Nanobody variants against Salmonella SpaK

The nanobody covers a surface of SpaK, a surface presentation of antigens protein from Salmonella typhimurium, where helices meet loops and strands, and hydrophobic side chains lie beside charged ones. All structures here are predicted, and every binding outcome is computed from them rather than measured.

Target sequence: MQHLDIAELVRSALEVSGCDPSLIGGIDSHSTIVLDLFALPSICISVKDDDVWIWAQLGADSMVVLQQRAYEILMTIMEGCHFARGGQLLLGEQNGELTLKALVHPDFLSDGEKFSTALNGFYNYLEVFSRSLMR

Starting nanobody: EVQLVESGGGLVQPGGSLRLSCAASGFTFSDYFMGWFRQAPGQEREFVALISLQGVGTDYSDSAKGRFTISRDNAKNTVYLQMNSLKPEDTGVYFCAATRSILQLRSVSSWAYWGQGTQVTVSS

Computed backbone of the complex, before any changes:
């Protein structure tokens, strides 16, 4: 997918998943696309060197929670991630916070239906990390 | 064919309780946000409550917070709204809704599938 229009892919995925098209204004393919979620950290979508990343920062206290809940966090990561290259979510650290990341598998970049599956899957993992593990 | 069928509405006195149910079919229930909206006579349909795909997260309108509880049973493809301490202002038609959208979930336009509604009337 050397010429992916990420803004159009995101719009298509949101439309396919039931979002009102009139509400999808302002998505800019020149920078990170930020999807502001209800009661969860925002989902961010970035393109770097033709790779598509879906990612989220898990909050200011997330490194403390990692220290306390490392086993559960690892077991969740070890479940695998079907829409990610390598079949696995990634954990990183940025600005003192855990960052949950998925490098999206090319099969999930082919159309809005498939990308919506990746977004919904990432949301589910984000929900688990944010509400189950960080509580 | 997607179907959302509400039940449990009725007439109740102020301070009373009702439990609404919504049976869903025709889609993979666990992939969808579920929500409740209501519409009073002469008013626009308004958000009441929503619940995330696995039931971990919930959100409520200001008027519902503290009195209503949304829950879901993914094994039974059913979402519930337990309504306690009902007030005359809660009177209206309550709609079950479903969406795969992850954005703007308090907005009616973000929801793809809707039930026919069940009437809730709170009056003495």
């Amino acid at each position: 997918m050397q010429h992916l229009d990420i803004a159009e892919l995101v719009r298509s995925a949101l439309e396919v998943s039931g979002c009102d098209p009139s509400l999808i204004g302002g998505i800019d393919s020149h920078s990170t696309i930020v999807l502001d979620l209800f009661a969860l950290p925002s989902i961010c979508i970035s393109v770097k060197d033709d790779d598509v990343w879906i990612w989220a920062q898990l909050g200011a206290d997330s490194m403390v929670v990692l220290q306390q809940r490392a086993y559960e966090i690892l077991m969740t990561i070890m479940e695998g991630c079907h829409f990610a290259r390598g079949g696995q979510l990634l954990l990183g650290e940025q600005n003192g916070e855990l960052t949950l990341k998925a490098l999206v598998h090319p099969d999930f970049l082919s159309d809005g239906e498939k990308f919506s599956t990746a977004l919904n899957g990432f949301y589910n993992y984000l929900e688990v990390f944010s509400r189950s593990l960080m509580r | 064919e997607v179907q959302l069928v509400e039940s449990g509405g009725g007439l109740v006195q102020p301070g009373g309780s009702l439990r609404l149910s919504c049976a869903a079919s025709g889609f993979t229930f666990s992939d969808y946000f579920m929500g409740w909206f209501r519409q009073a006579p002469g008013q626009e349909r308004e958000f009441v409550a929503l619940i995330s795909l696995q039931g971990v997260g919930t959100d409520y309108s200001d008027s519902a917070k503290g009195r209503f509880t949304i829950s879901r049973d993914n094994a039974k493809n059913t979402v519930y709204l337990q309504m306690n301490s009902l007030k005359p202002e809660d009177t209206g038609v309550y709609f079950c809704a479903a969406t795969r959208s992850i954005l703007q979930l308090r907005s009616v336009s973000s929801w793809a599938y809707w039930g026919q509604g069940t009437q809730v009337t709170v009056s003495s």

Numbering is sequential along each chain and follows no antibody scheme. At the start, the binder's CDR1 touches target Tyr123, and CDR2 meets target Phe38, Tyr123, Glu127 and Arg131. CDR3 hydrogen-bonds to the backbone of target Ser17 and rests against target Leu14, Leu23, Leu35, Leu37 and Tyr123. Each candidate is made from the best design so far, initially this nanobody.

1. Q: True or false: Q54L+R106W is predicted to outperform the starting design in binding SpaK. A: False, the two roughly tie, and the start is kept. Binder Gln54 in CDR2 only grazes target Asn124 and Glu127, while binder Arg106 in CDR3 has no steady contact. Little may be at stake in replacing them, but the candidate has no reliable pose to show what the new side chains do.

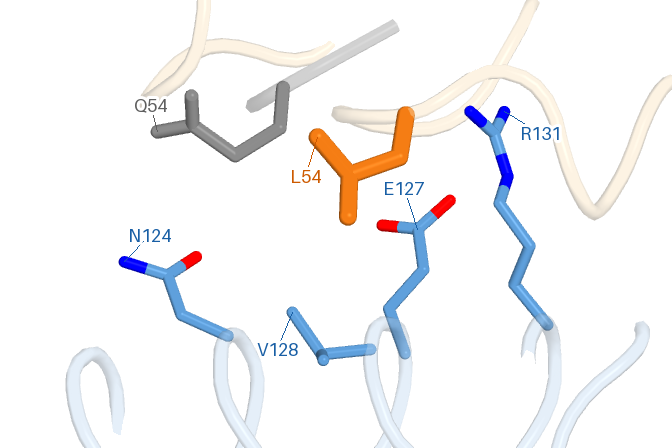
Q54L near target Asn124, Glu127 and Arg131, with the old side chain gray, the new one orange and target residues blue. Each close-up shows one of several predicted models, with close polar atoms joined by dashes; the discussion ignores those that don't recur across predictions.

2. Q: Determine whether S52N+L103F retains, exceeds or falls short of the predicted binding of the best design so far. A: It falls short and is dropped. Binder Ser52 in CDR2 hydrogen-bonds to target Glu127, and binder Leu103 in CDR3 nestles against target Leu14 and Leu35. Both replacements are larger, so crowding is plausible, though the candidate's placement is uncertain and neither mutation is isolated.

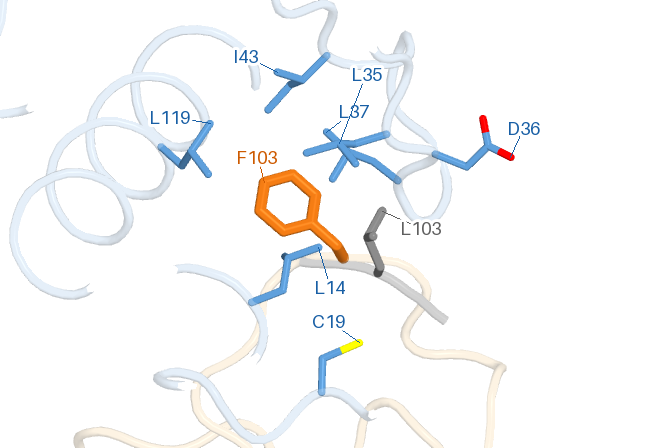
L103F among target Leu14, Leu35, Leu37 and Ile43.

3. Q: Describe the change in predicted affinity resulting from S52H+S107L. A: Predicted affinity falls, so the start remains best. Binder Ser107 in CDR3 has no steady partner in this design, which casts suspicion on fitting a histidine ring where the small binder Ser52 meets target Glu127. Without a dependable pose, that remains an inference.

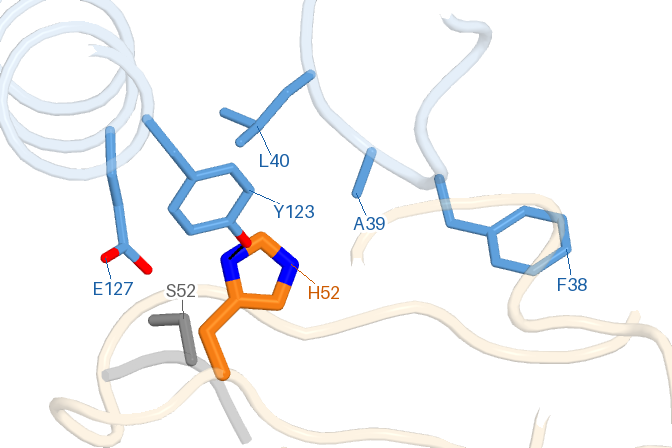
S52H beside target Phe38, Tyr123 and Glu127.

4. Q: Is it correct to say that G57E+Q104G is predicted to outperform the best design so far? A: Yes, by a wide margin, and both mutations are carried forward. In CDR2, binder Gly57 hardly reaches target Glu127 and Arg131, whereas Glu57 lies along the target loop of Phe38, Ala39 and Leu40. In CDR3, glycine at 104 gives up most of the glutamine's contact with target Leu23, while binder Ser107 and Ser110 gain hydrogen bonds to target Asp20. The glutamate may fill a gap while the glycine lets CDR3 settle, but their shares cannot be separated.

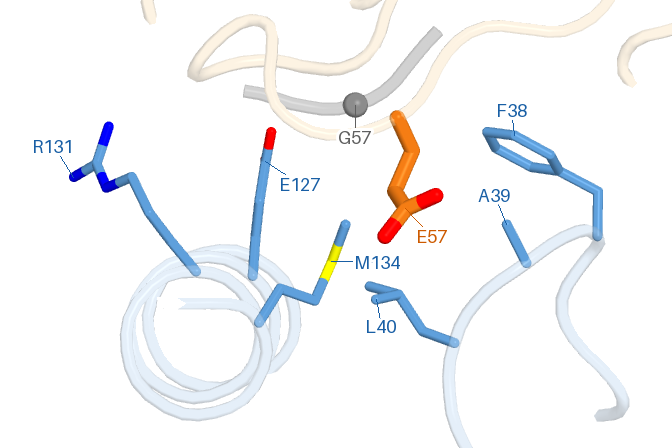
G57E with target Phe38, Ala39, Leu40 and Glu127.

5. Q: True or false: G104Q+W111Y is expected to bind better than the best design so far. A: False, it is predicted to underperform and is set aside. The restored binder Gln104 touches target Cys19 and Asp20 and bonds to the latter's backbone. Binder Trp111 in CDR3 brushes target Gly18, but tyrosine there finds no steady partner. Despite new hydrogen bonds elsewhere, binder Val56, Ser101 and Ile102 lose contact with target Arg131, Cys19 and Leu37, respectively, suggesting a less snug fit.

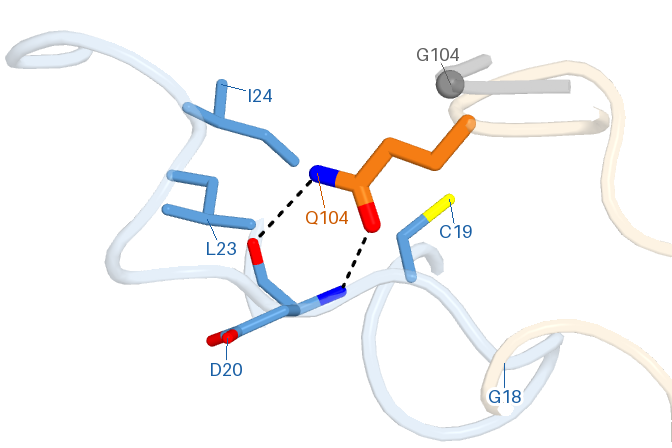
G104Q near target Cys19, Asp20 and Leu23.

6. Q: Does L53F+S109Y retain, exceed or fall short of the modelled binding of the best design so far? A: It exceeds it, and both mutations are kept. In CDR2, binder Leu53 touches target Tyr123 and makes a backbone hydrogen bond to target Glu127; Phe53 lacks that bond but spans target Asn120 and Tyr123. In CDR3, binder Tyr109 leans on target Asp20, as the serine does. Binder Phe33 also gains contact with target Phe38. Broader aromatic packing may explain the gain, though neither mutation is tested alone.

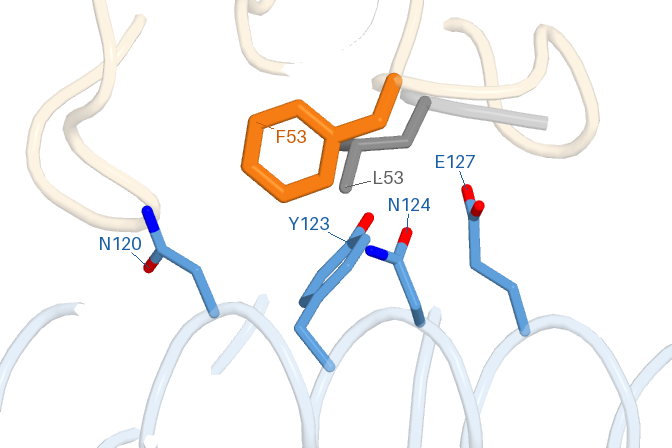
L53F alongside target Asn120, Tyr123, Asn124 and Glu127.

7. Q: How does predicted affinity change with E57V+S101G? A: It falls, and neither mutation is kept. Binder Val57 still reaches target Phe38 and Leu40 but not Ala39 or Glu127. In CDR3, binder Gly101 preserves the backbone bond to target Ser17 but loses the serine's contact with target Cys19. Binder Phe33, Leu50 and Leu105 also part from target Phe38, so thinner packing is a likely cause.

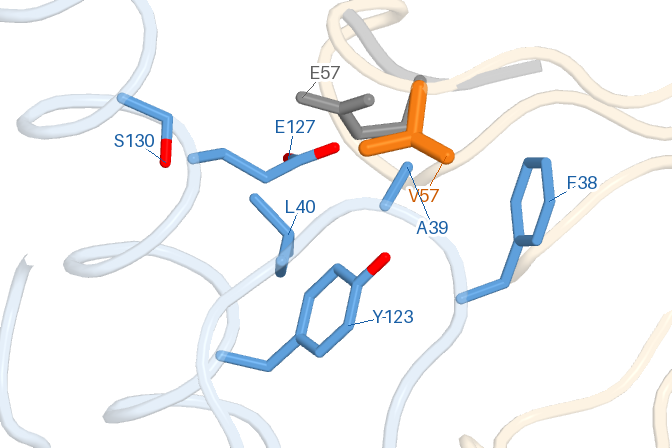
E57V beside target Phe38, Ala39, Leu40 and Glu127.

8. Q: Is it correct to say that I102Y+S110N outperforms the best design so far in computed binding? A: No, it does far worse and is discarded. In CDR3, binder Ile102 sits against target Leu37 and Tyr123, while binder Ser110 touches target Cys19 and bonds to the backbone of target Asp20. A bulky tyrosine with a polar tip may not suit the isoleucine's hydrophobic site, but no trustworthy pose emerges, and the asparagine could contribute.

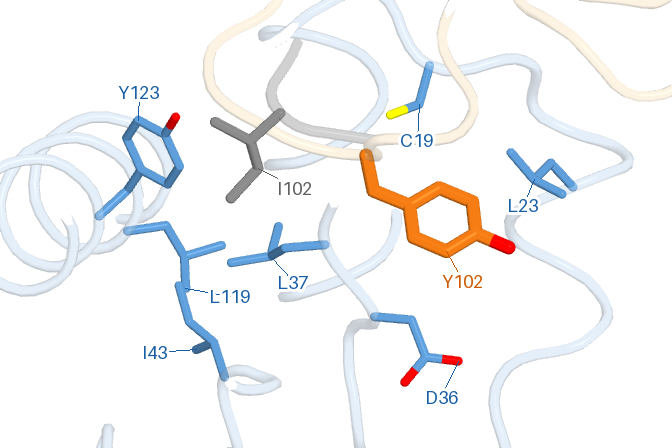
I102Y among target Leu37, Ile43, Leu119 and Tyr123.

9. Q: True or false: E57W+L103M is predicted to bind better than the best design so far. A: False, predicted binding is far weaker, and the pair is dropped. The mutations replace both binder Glu57, which bridges the target's Phe38 loop and Glu127, and binder Leu103, which meets target Leu14 and Leu35. Tryptophan may be too bulky, or methionine a poorer shape, but the pose is too uncertain to tell.

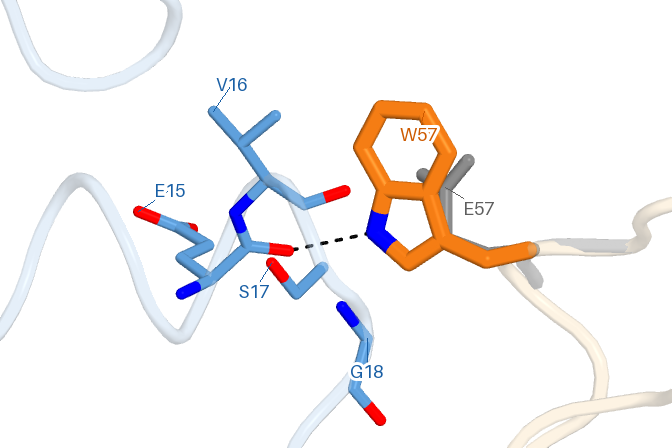
E57W, with the old binder laid onto the new pose and target Glu15, Val16, Ser17 and Gly18 drawn.

10. Q: Determine whether E57A+S101V retains, exceeds or falls short of the predicted binding of the best design so far. A: It falls far short and is not kept. Binder Ala57 holds target Phe38 and Leu40 but loses Ala39 and Glu127. Binder Val101 touches target Ser17 and Gly18 without the serine's backbone bond, and binder Arg100 loses its salt bridge to target Glu113. The branched valine may displace this stretch of CDR3, compounding the shorter reach at 57.

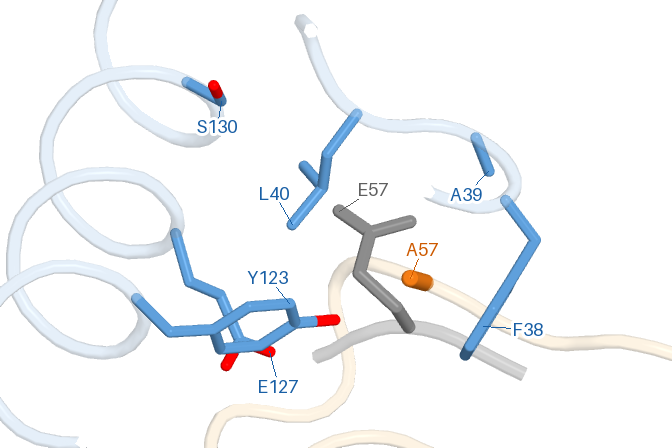
E57A near target Phe38, Ala39, Leu40 and Glu127.

11. Q: Describe the effect of E57G+I102L on predicted affinity. A: It falls, leaving the best design unchanged. Binder Gly57 merely skims target Ala39 and Glu127, and binder Phe33 and Leu50 lose target Phe38. Binder Leu102 keeps target Tyr123 but trades target Leu37 for Leu119 and Asn120. Another loss on replacing the glutamate suggests that it matters, although a second mutation accompanies it each time.

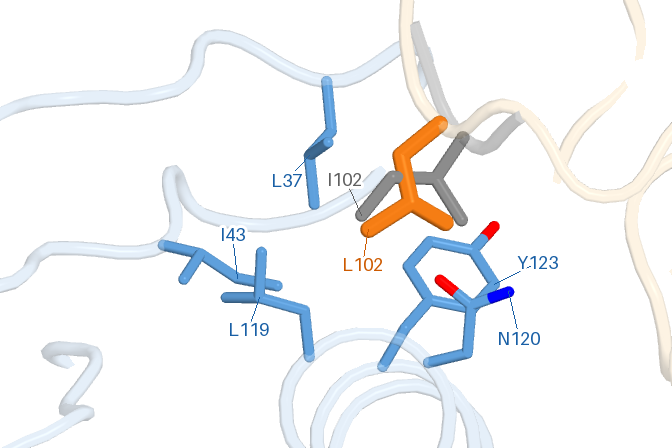
I102L with target Leu37, Leu119, Asn120 and Tyr123.

12. Q: Is it correct to say that S110G is predicted to outperform the best design so far? A: No, the two are on par, and the serine stays. Glycine gives up the bond to the backbone of target Asp20 and only brushes target Gly18, Cys19 and Leu23. Binder Ser107 also lets go of target Asp20, while binder Thr99 and Arg100 gain bonds to the backbone of target Ser17. These changes may offset one another.

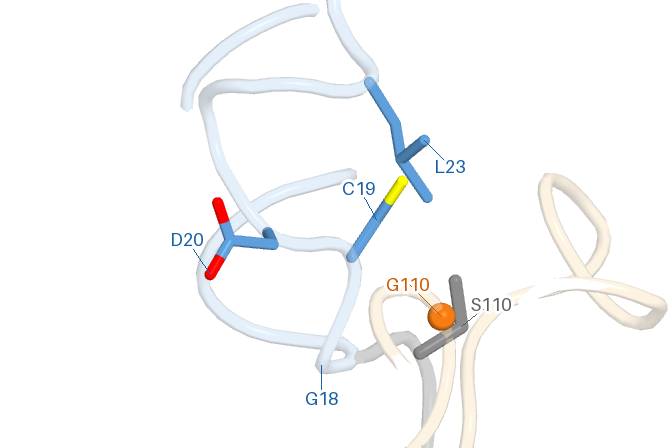
S110G beside target Gly18, Cys19, Asp20 and Leu23.

13. Q: True or false: F33Y+V56I is expected to outperform the best design so far in binding SpaK. A: False, it is predicted to do much worse and is dropped. Binder Phe33 in CDR1 contacts target Phe38 and Tyr123, and binder Val56 in CDR2 lies against target Glu127 and Arg131. The mutations add only a hydroxyl and a methyl group, so at least one site may be tight, though there is no reliable pose to confirm it.

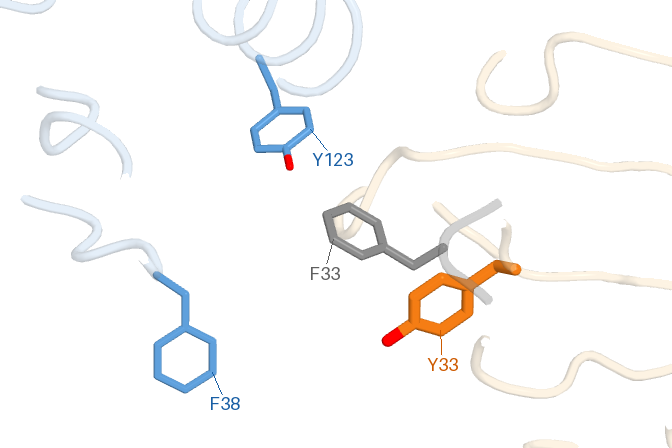
F33Y with target Phe38 and Tyr123.

14. Q: Does L105I retain, exceed or fall short of the computed binding of the best design so far? A: It roughly retains it, and the leucine stays. Either side chain at this CDR3 position rests on target Phe38, as suits two similar hydrophobic residues. Binder Glu57 gains a salt bridge to target Arg131 but loses target Ala39, and binder Phe33 loses target Phe38, apparently with little net effect.

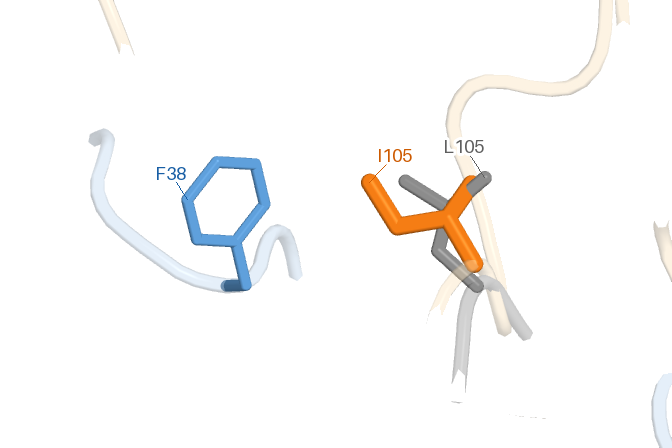
L105I next to target Phe38.

15. Q: What happens to predicted affinity with Q54L+S107Y? A: It falls sharply, and the candidate is set aside. Binder Leu54 engages more than the glutamine does, touching target Glu127 and bonding through its backbone to target Glu127 and Arg131. Binder Tyr107, however, swaps the serine's bond to target Asp20 for contact with target Leu23. Binder Phe53 loses target Asn120, and binder Arg100 its salt bridge to target Glu113. Since candidate 12 sheds the Asp20 bond without clear cost, this wider rearrangement is the likelier cause.

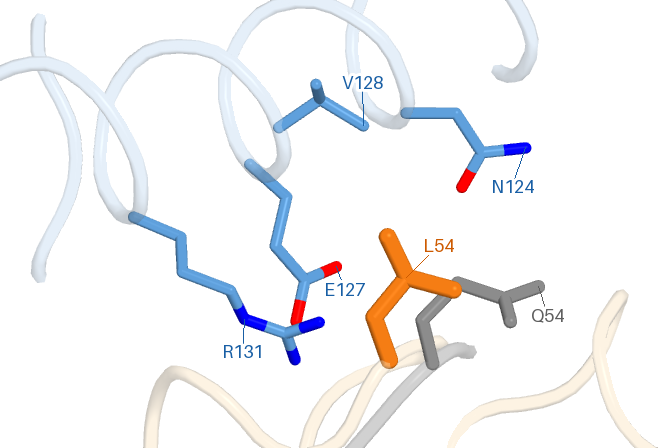
Q54L alongside target Asn124, Glu127, Val128 and Arg131.

16. Q: Is it correct to say that L103F+G104F outperforms the best design so far in modelled binding? A: No, it underperforms and is not kept. Binder Phe103 keeps the leucine's partners and adds target Leu37 and Ile43, while binder Phe104 presses on target Leu23, which the glycine scarcely reaches. Yet binder Ser101 loses target Cys19, and binder Ser107 loses target Asp20. The rings may gain their contacts by pushing the rest of CDR3 out of place.

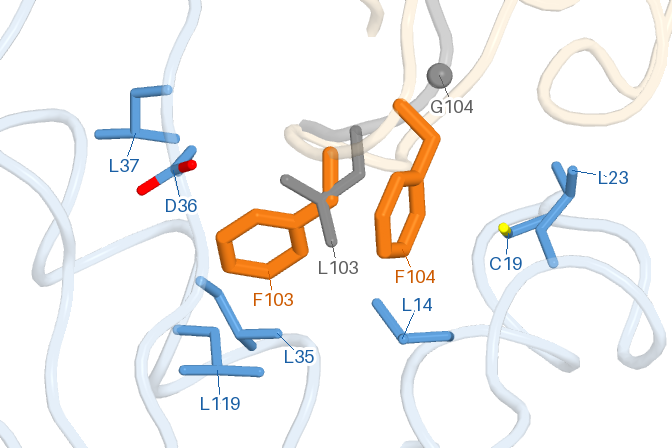
L103F+G104F among target Leu14, Leu23, Leu35 and Leu37.

17. Q: True or false: S52A is predicted to bind better than the best design so far. A: True, though only slightly, and the mutation is kept. Binder Ala52 stays against target Tyr123 but gives up the serine's hydrogen bond to target Glu127. The backbone of binder Phe53 now bonds to that glutamate, and binder Gln54 settles against target Asn124 and Val128. Small size seems to matter more here than the hydroxyl, which also fits the losses in the asparagine and histidine candidates.

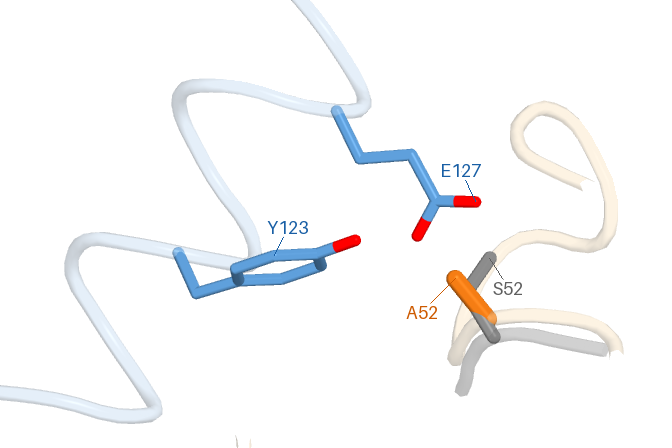
S52A beside target Tyr123 and Glu127.

The best design overall carries S52A+L53F+G57E+Q104G+S109Y. Its predicted binding is far better than that of the start, and its interface is modelled with confidence.

Final nanobody: EVQLVESGGGLVQPGGSLRLSCAASGFTFSDYFMGWFRQAPGQEREFVALIAFQGVETDYSDSAKGRFTISRDNAKNTVYLQMNSLKPEDTGVYFCAATRSILGLRSVYSWAYWGQGTQVTVSS

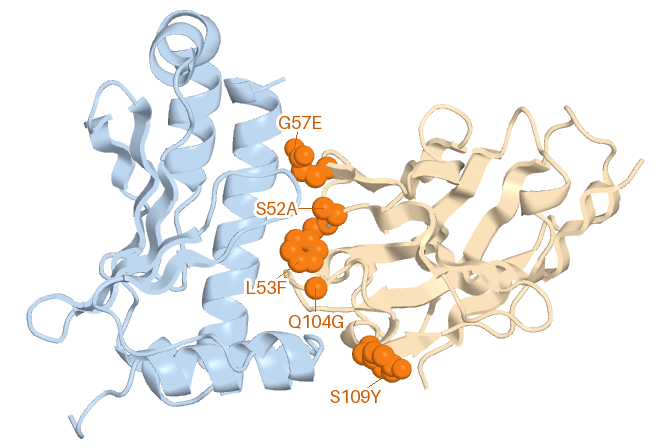
The whole final complex, with SpaK pale blue, the binder pale orange and the side chains that differ from the start as orange spheres.

Against SpaK, the predictions favor a CDR2 whose backbone hydrogen-bonds to target Glu127, with a small residue at binder position 52, phenylalanine at 53 against target Tyr123, and glutamate at 57 reaching the target's Phe38 loop. Binder Phe33, Leu50 and Leu105 supply hydrophobic packing around target Phe38, with isoleucine about as good at 105.

In CDR3, they favor binder Arg100 paired with target Glu113, binder Ser101 bonded backbone to backbone with target Ser17, and the aliphatic binder Ile102 and Leu103 on target Tyr123, Leu14 and Leu35, followed by glycine at 104. Binder Ser107, Tyr109 and Ser110 gather around target Asp20, although glycine is tolerated at 110.

The predictions disfavor candidates that replace binder Glu57 or Ser101, or add bulk at 52, 102 to 104, 107, or 33 and 56 together. All those losses come from paired mutations, so the warning for any single position is an inference.